# Design review: a minibinder against UPF0303 protein SAMN05428963_101292

The binder covered a mixed surface of loops, helices and a little strand on the alphaproteobacterial UPF0303 protein SAMN05428963_101292. This patch combined charged and polar side chains with a tryptophan and extended to the target's N-terminus.

Target sequence: MLDHDQRQSIERDIVLIARQEETLVLPTFDEDVAWALGSRLRRLGAGLPIVIDVRRFGLPLFFTALPGSAPDNVEWVRRKSSLVARFYRASYAVGLDLRLKETTLTSRFGISEADYAAHGGSFPIRTVSSGIVGSLTVSGLRQRDDHALVVRALAEHLDIDPAETALPDQ

Starting binder, 84 residues: GIEKELKALFKEVQEKFKDLLERGKGMTGEELEYEVDDLLFYLDQQFKELVERFGEVNEEARKEFRKFKEQLKKEMDEFMKKLE

Predicted starting complex, target first:
Amino acid sequence: MLDHDQRQSIERDIVLIARQEETLVLPTFDEDVAWALGSRLRRLGAGLPIVIDVRRFGLPLFFTALPGSAPDNVEWVRRKSSLVARFYRASYAVGLDLRLKETTLTSRFGISEADYAAHGGSFPIRTVSSGIVGSLTVSGLRQRDDHALVVRALAEHLDIDPAETALPDQ
Amino acid sequence: GIEKELKALFKEVQEKFKDLLERGKGMTGEELEYEVDDLLFYLDQQFKELVERFGEVNEEARKEFRKFKEQLKKEMDEFMKKLE
Repeated sequence: MLDHDQRQSIERDIVLIARQEETLVLPTFDEDVAWALGSRLRRLGAGLPIVIDVRRFGLPLFFTALPGSAPDNVEWVRRKSSLVARFYRASYAVGLDLRLKETTLTSRFGISEADYAAHGGSFPIRTVSSGIVGSLTVSGLRQRDDHALVVRALAEHLDIDPAETALPDQ
Repeated sequence: GIEKELKALFKEVQEKFKDLLERGKGMTGEELEYEVDDLLFYLDQQFKELVERFGEVNEEARKEFRKFKEQLKKEMDEFMKKLE
């Protein structure tokens, strides 16, 4: 059962993530942008046991695994990115919303956790002209850290100060 | 009473938690965090059902419950740091 401080912290983070989704908007998204974002994530994640995925929905454009990652990370990528493709929201935001409502994907939406993960680390790729067209996903760390890497990569790509878009420390 | 049921619940969850950390040596941080959060969710639901069933708000029982949860979270955080 969530106490008052936990509920407020979750509500704050949901609002901040919605702001990230509205702010971190790309002018365009193509194979070159996917490579740039993926390469940046690889540099930011150097030394961390993560998997990185950048995709247009239905089409993977960049995928790499860093040392220490595991095959199960690929399934986490699939399940988290599928959630973004379904709800057009960051996977962390959906997960926090479920936690705030004290429910599950299955109970609330009738969908399987085998196919979807409401767990931080996948973020919608939104463009000015076409709306949400893909996802940027990291798997391997605790969910808040996976989410933070993705947001930072987008902010840096857009020349936005990462400190202006980062979630507060817990 | 509710005290006996809480002791049984804490024992059950503690055993699951220790097993999870042992298996967690072969998990990614993401996977372990998910499994621990799922266990904590289970704990919260079982406590809620106990409170509803016994219909009482024993402050000592609530204090012990919060203390148990905080201890599990602290142990998970310490374990995760060792894996980093």

Binder helix 2 supplied most of the starting interface, with Glu30 near target Lys80, Glu33 against target Arg142, Tyr34 on target Trp76 and Phe41 on the target's Glu102 loop. From helix 3, Asp77 and Met80 also met Arg142.

Each variant was compared with the incumbent, the best design up to that point. All structures and changes in binding came from prediction, and none from measurement.

## 1. D44E

The predicted effect of D44E on binding was unfavorable. Asp44, in binder helix 2, had rested against target Met1 and hydrogen-bonded to its backbone. The variant could not be placed reliably, but since the charge was unchanged, the extra methylene may have spoiled that geometry.

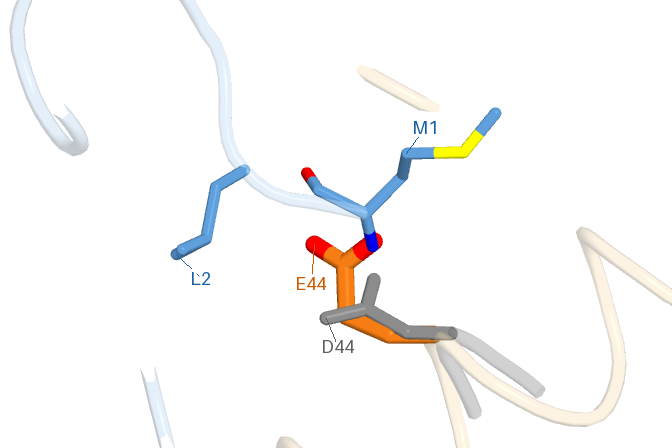
D44E laid onto the incumbent's pose near target Met1 and Leu2, with the old side chain gray, the new one orange and target residues blue. Throughout, dashed lines are the polar contacts of just the one model drawn; the text follows the consensus of the predictions, so the two can differ.

## 2. E30R

Variant E30R was modelled as a severely compromised binder. Binder Glu30 had formed a salt bridge with target Lys80 and hydrogen bonds with Ser139 and the Gly140 backbone. No dependable pose emerged for arginine, whose length and positive charge probably conflicted with this polar site.

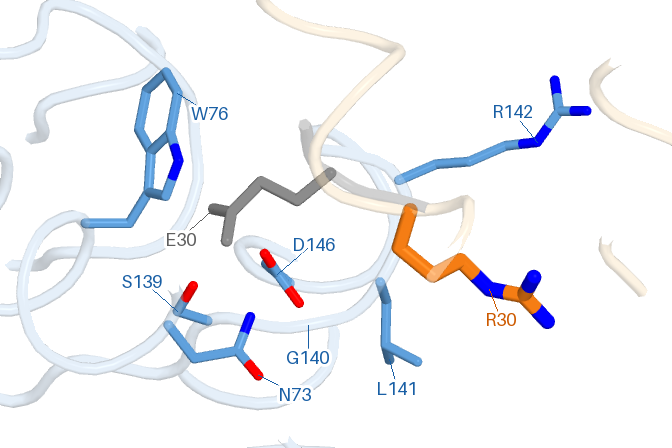
E30R among target Asn73, Trp76, Ser139, Gly140 and Asp146.

## 3. E33D

Against the incumbent, E33D was predicted to be weaker. Binder Glu33 had lain along target Arg142, pairing with its charge and hydrogen-bonding to the Gln143 backbone. The new pose was uncertain, but aspartate may have been too short to serve both partners.

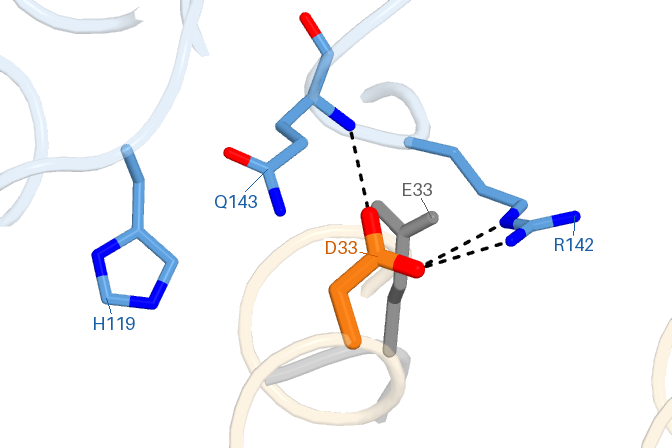
E33D beside target His119, Arg142 and Gln143.

## 4. E33Q

With E33Q, the binder was expected to hold the target far more loosely. Glutamine preserved the length of Glu33 but could not form its salt bridge to target Arg142. That loss was the likely cause, although no trustworthy complex was available to check.

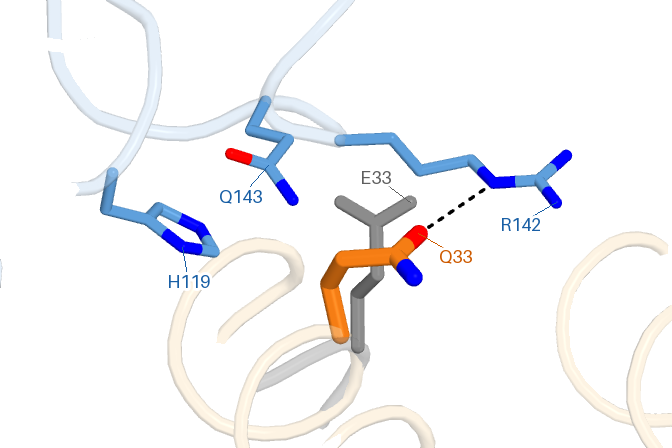
E33Q near target His119, Arg142 and Gln143.

## 5. E33K

The computed effect of E33K was strongly unfavorable. The mutation turned an acidic partner of target Arg142 into another positive charge. The binder's placement was unresolved, so repulsion remained an inference.

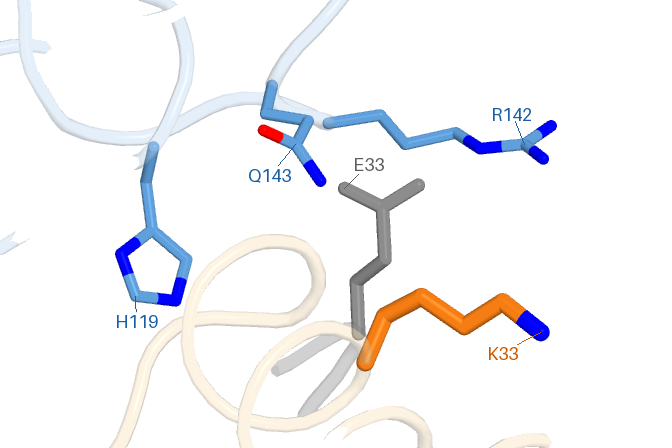
E33K with target His119, Arg142 and Gln143.

## 6. E31Y

Variant E31Y behaved as a compromised binder in the predictions. Glu31, in binder helix 2, had sat close to the like charge of target Asp72. Tyrosine removed that charge, but its ring may have been hard to accommodate; the modelling gave no firm pose.

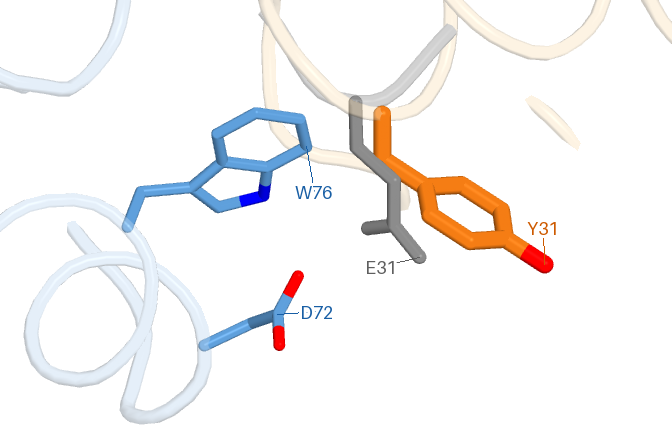
E31Y beside target Asp72 and Trp76.

## 7. E33A

Compared with the incumbent, E33A was computed to be much weaker, and its binding mode was unclear. A methyl group could reproduce neither the salt bridge to target Arg142 nor the hydrogen bond to Gln143, suggesting that losing them was costly even without added bulk or repulsion.

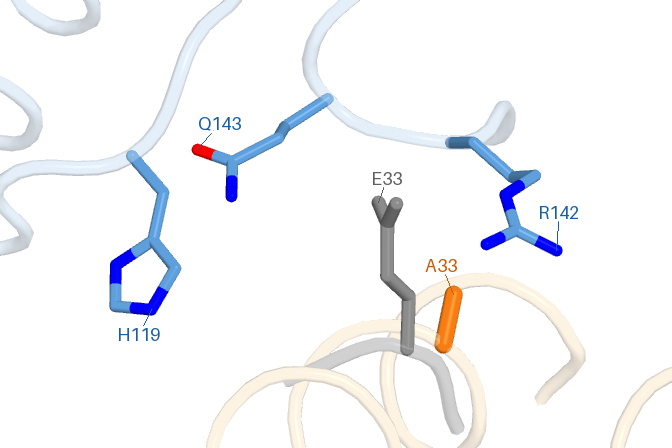
E33A near target His119, Arg142 and Gln143.

## 8. E33Y

The binder carrying E33Y was predicted to bind far more loosely and lacked a convincing pose. Aromatic rings can stack against arginine, but tyrosine apparently could not replace the charge pairing between binder Glu33 and target Arg142.

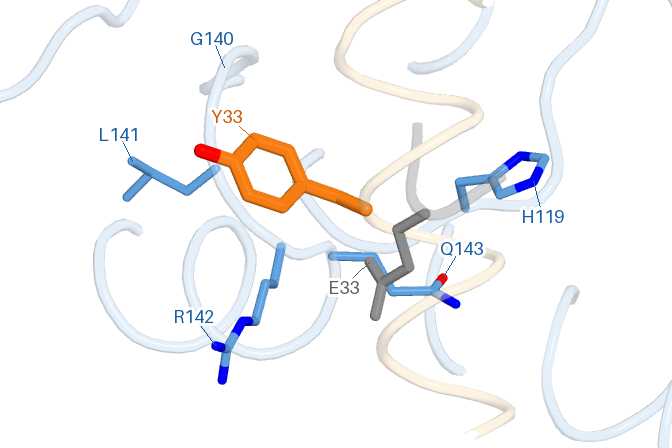
E33Y with target His119 and Gly140 through Gln143.

## 9. E31V

The predicted effect of E31V was essentially null, and the starting design remained the incumbent. Valine removed the negative charge near target Asp72 and touched Trp76. Taken with E31Y, this suggested that relieving the apparent repulsion offered little.

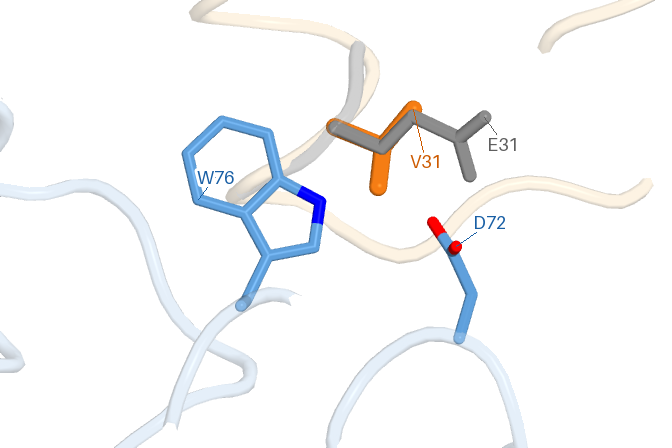
E31V near target Asp72 and Trp76.

## 10. R66F

Variant R66F was modelled as an improved binder and became the incumbent. Arg66, in binder helix 3, had made no lasting target contact, whereas phenylalanine settled against target Met1, Leu2 and Asp3. Binder Phe65 also gained contact with Met1, and Lys69 hydrogen-bonded to that residue's backbone. The ring plausibly gave the target's N-terminus a nonpolar surface to rest on.

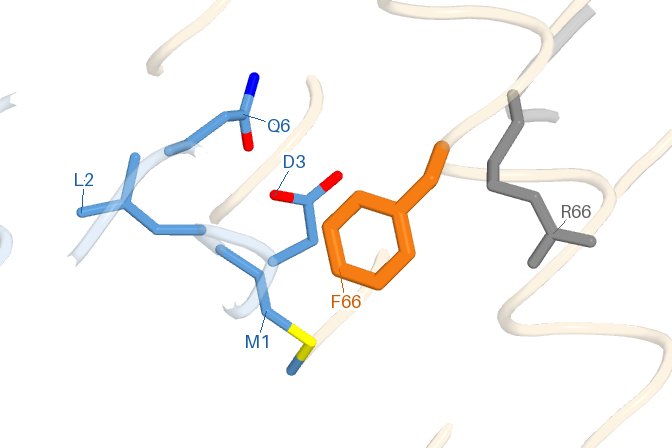
R66F beside target Met1, Leu2, Asp3 and Gln6.

## 11. G29M

Against the R66F incumbent, G29M was predicted to be stronger and was carried forward. Gly29, in binder helix 2, had only grazed the target's Gly140 to Arg142 loop. Methionine packed against Leu141 and Arg142, probably filling space that glycine left empty.

Binder Thr28 gained a hydrogen bond to target Asp72, and binder Glu33 added contact with His119 and Gln143. In exchange, binder Glu30 lost a backbone hydrogen bond to target Leu141, and binder Tyr34 lost contact with His119.

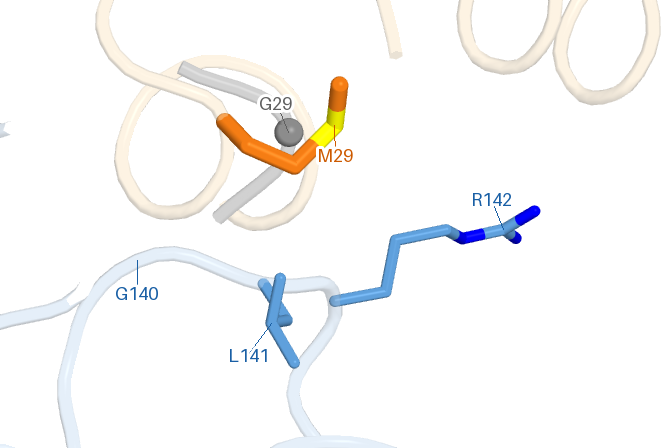
G29M with target Gly140, Leu141 and Arg142.

## 12. K69N

With K69N, the expected hold on the target was much looser. Lys69, in binder helix 3, had hydrogen-bonded to the backbone of target Met1, while the shorter asparagine found no consistent partner. Binder Phe41 also lost contact with target Thr104. New interactions from binder Glu33 to target His119 and binder Glu84 to target Arg142 apparently did not compensate.

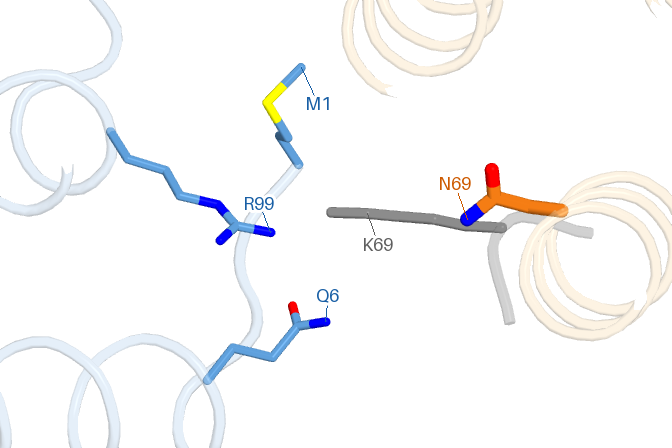
K69N near target Met1, Gln6 and Arg99.

## 13. E30R

On the incumbent carrying R66F and G29M, the computed effect of E30R was strongly unfavorable. Binder Glu30 had still been paired with target Lys80, and arginine again left the complex poorly defined. The added packing elsewhere seemingly could not offset this charge reversal.

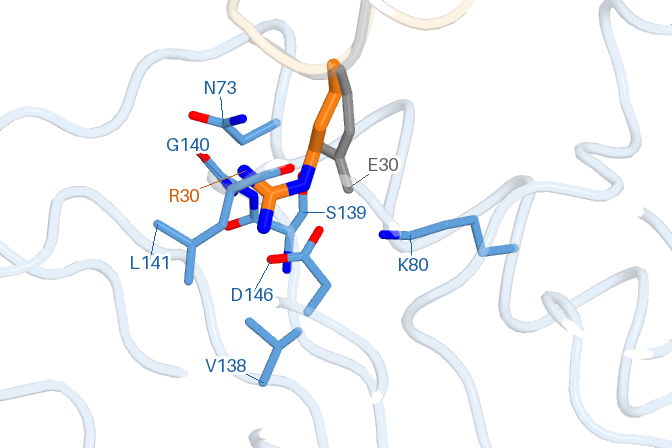
E30R laid onto the incumbent's pose near target Asn73, Lys80, Ser139, Gly140 and Asp146.

## 14. K74R

Variant K74R was modelled as roughly equivalent to the incumbent and was not kept. Neither side chain at this helix 3 position engaged the target persistently. Binder Phe47 lost contact with target Met1, at no evident cost.

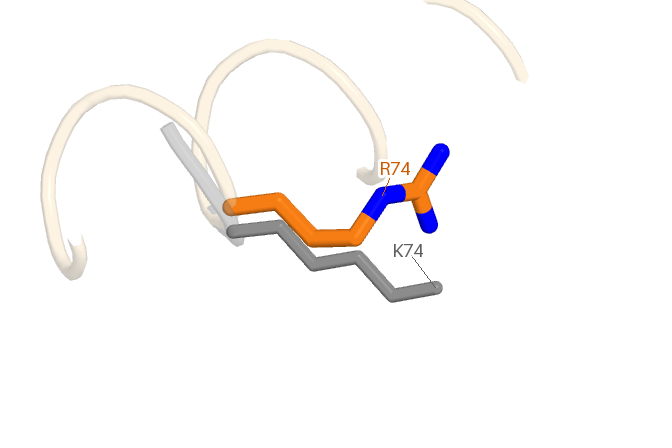
K74R, with no target residue close enough to draw.

## 15. E33S

Relative to the incumbent, E33S was predicted to be far weaker. Binder Glu33 had by now been nestled against target His119, Arg142 and Gln143. Serine gave no credible pose and presumably lacked both the reach and the charge for this site.

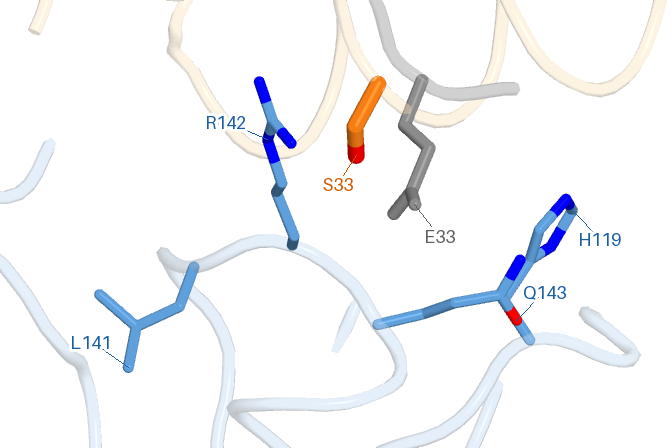
E33S beside target His119, Leu141, Arg142 and Gln143.

## 16. E33Q

Added to R66F and G29M, E33Q was expected to loosen binding. Glutamine kept contact with target His119 and Arg142 and the hydrogen bond to the Gln143 backbone, but lost the salt bridge and the packing against Gln143. Binder Glu84 gained its own bridge to Arg142, so the decline suggested that charge mattered specifically at position 33.

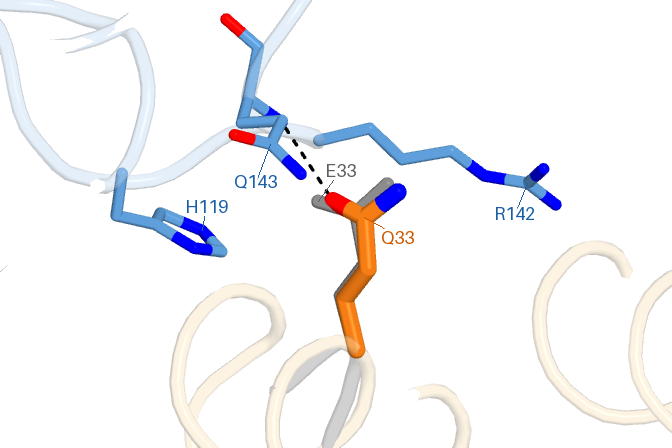
E33Q with target His119, Arg142 and Gln143.

## 17. E33N

The modelled effect of E33N was sharply unfavorable. Asparagine combined the shortening of aspartate with the neutrality of glutamine, probably undermining the links to both target Arg142 and Gln143. Its own contacts could not be established.

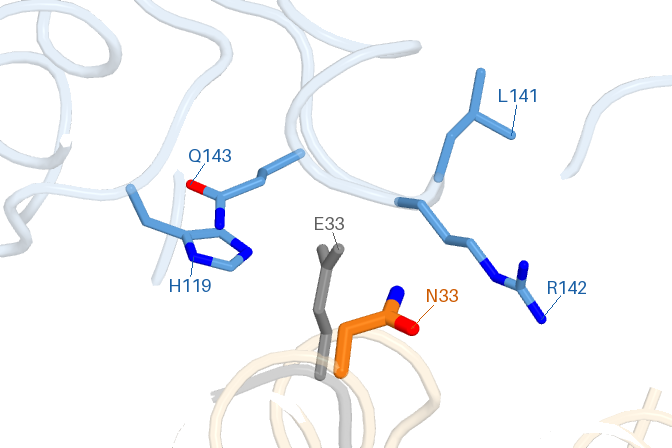
E33N near target His119, Leu141, Arg142 and Gln143.

## 18. E30D

Variant E30D behaved as an improved binder in the predictions and was kept. Aspartate preserved the salt bridge to target Lys80 and the hydrogen bonds to Ser139 and Gly140, gave up contact with His119 and added a hydrogen bond to Asn73. Binder Thr28 and Glu31 gained packing against target Asn73 and Trp76, respectively. The shorter acid seemed to fit more snugly, although target Asp146 remained nearby.

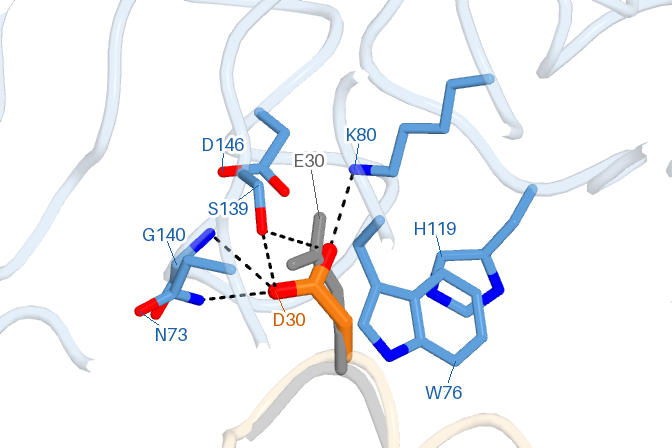
E30D among target Asn73, Trp76, Lys80, His119, Ser139, Gly140 and Asp146.

## The resulting design

The best design combined G29M, E30D and R66F. It was predicted to bind far better than the starting design, with a confidently modelled interface.

Final sequence: GIEKELKALFKEVQEKFKDLLERGKGMTMDELEYEVDDLLFYLDQQFKELVERFGEVNEEARKEFFKFKEQLKKEMDEFMKKLE

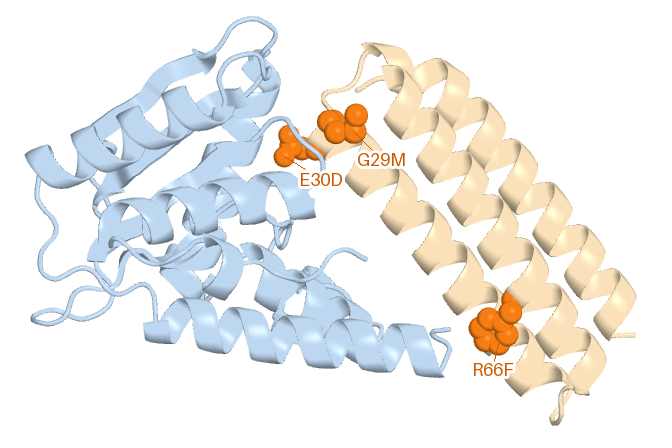
The final complex, with the target pale blue, the binder pale orange and the side chains changed by G29M, E30D and R66F as orange spheres.

## What the target wanted from a binder

The predictions favored two acidic anchors on binder helix 2, each with its own preferred length: aspartate at position 30 for target Lys80, Asn73 and Ser139, and glutamate at 33 for target Arg142 and the Gln143 backbone. Around them, they favored methionine at binder position 29 against target Leu141 and Arg142. The target's N-terminus was best served by phenylalanine at 66 for packing, with lysine at 69 and aspartate at 44 for backbone hydrogen bonds.

The same predictions argued against arginine at binder position 30, every tested replacement of Glu33, a longer acid at 44, asparagine at 69 and tyrosine at 31. Valine at 31 and arginine at 74 were tolerated but brought no predicted gain.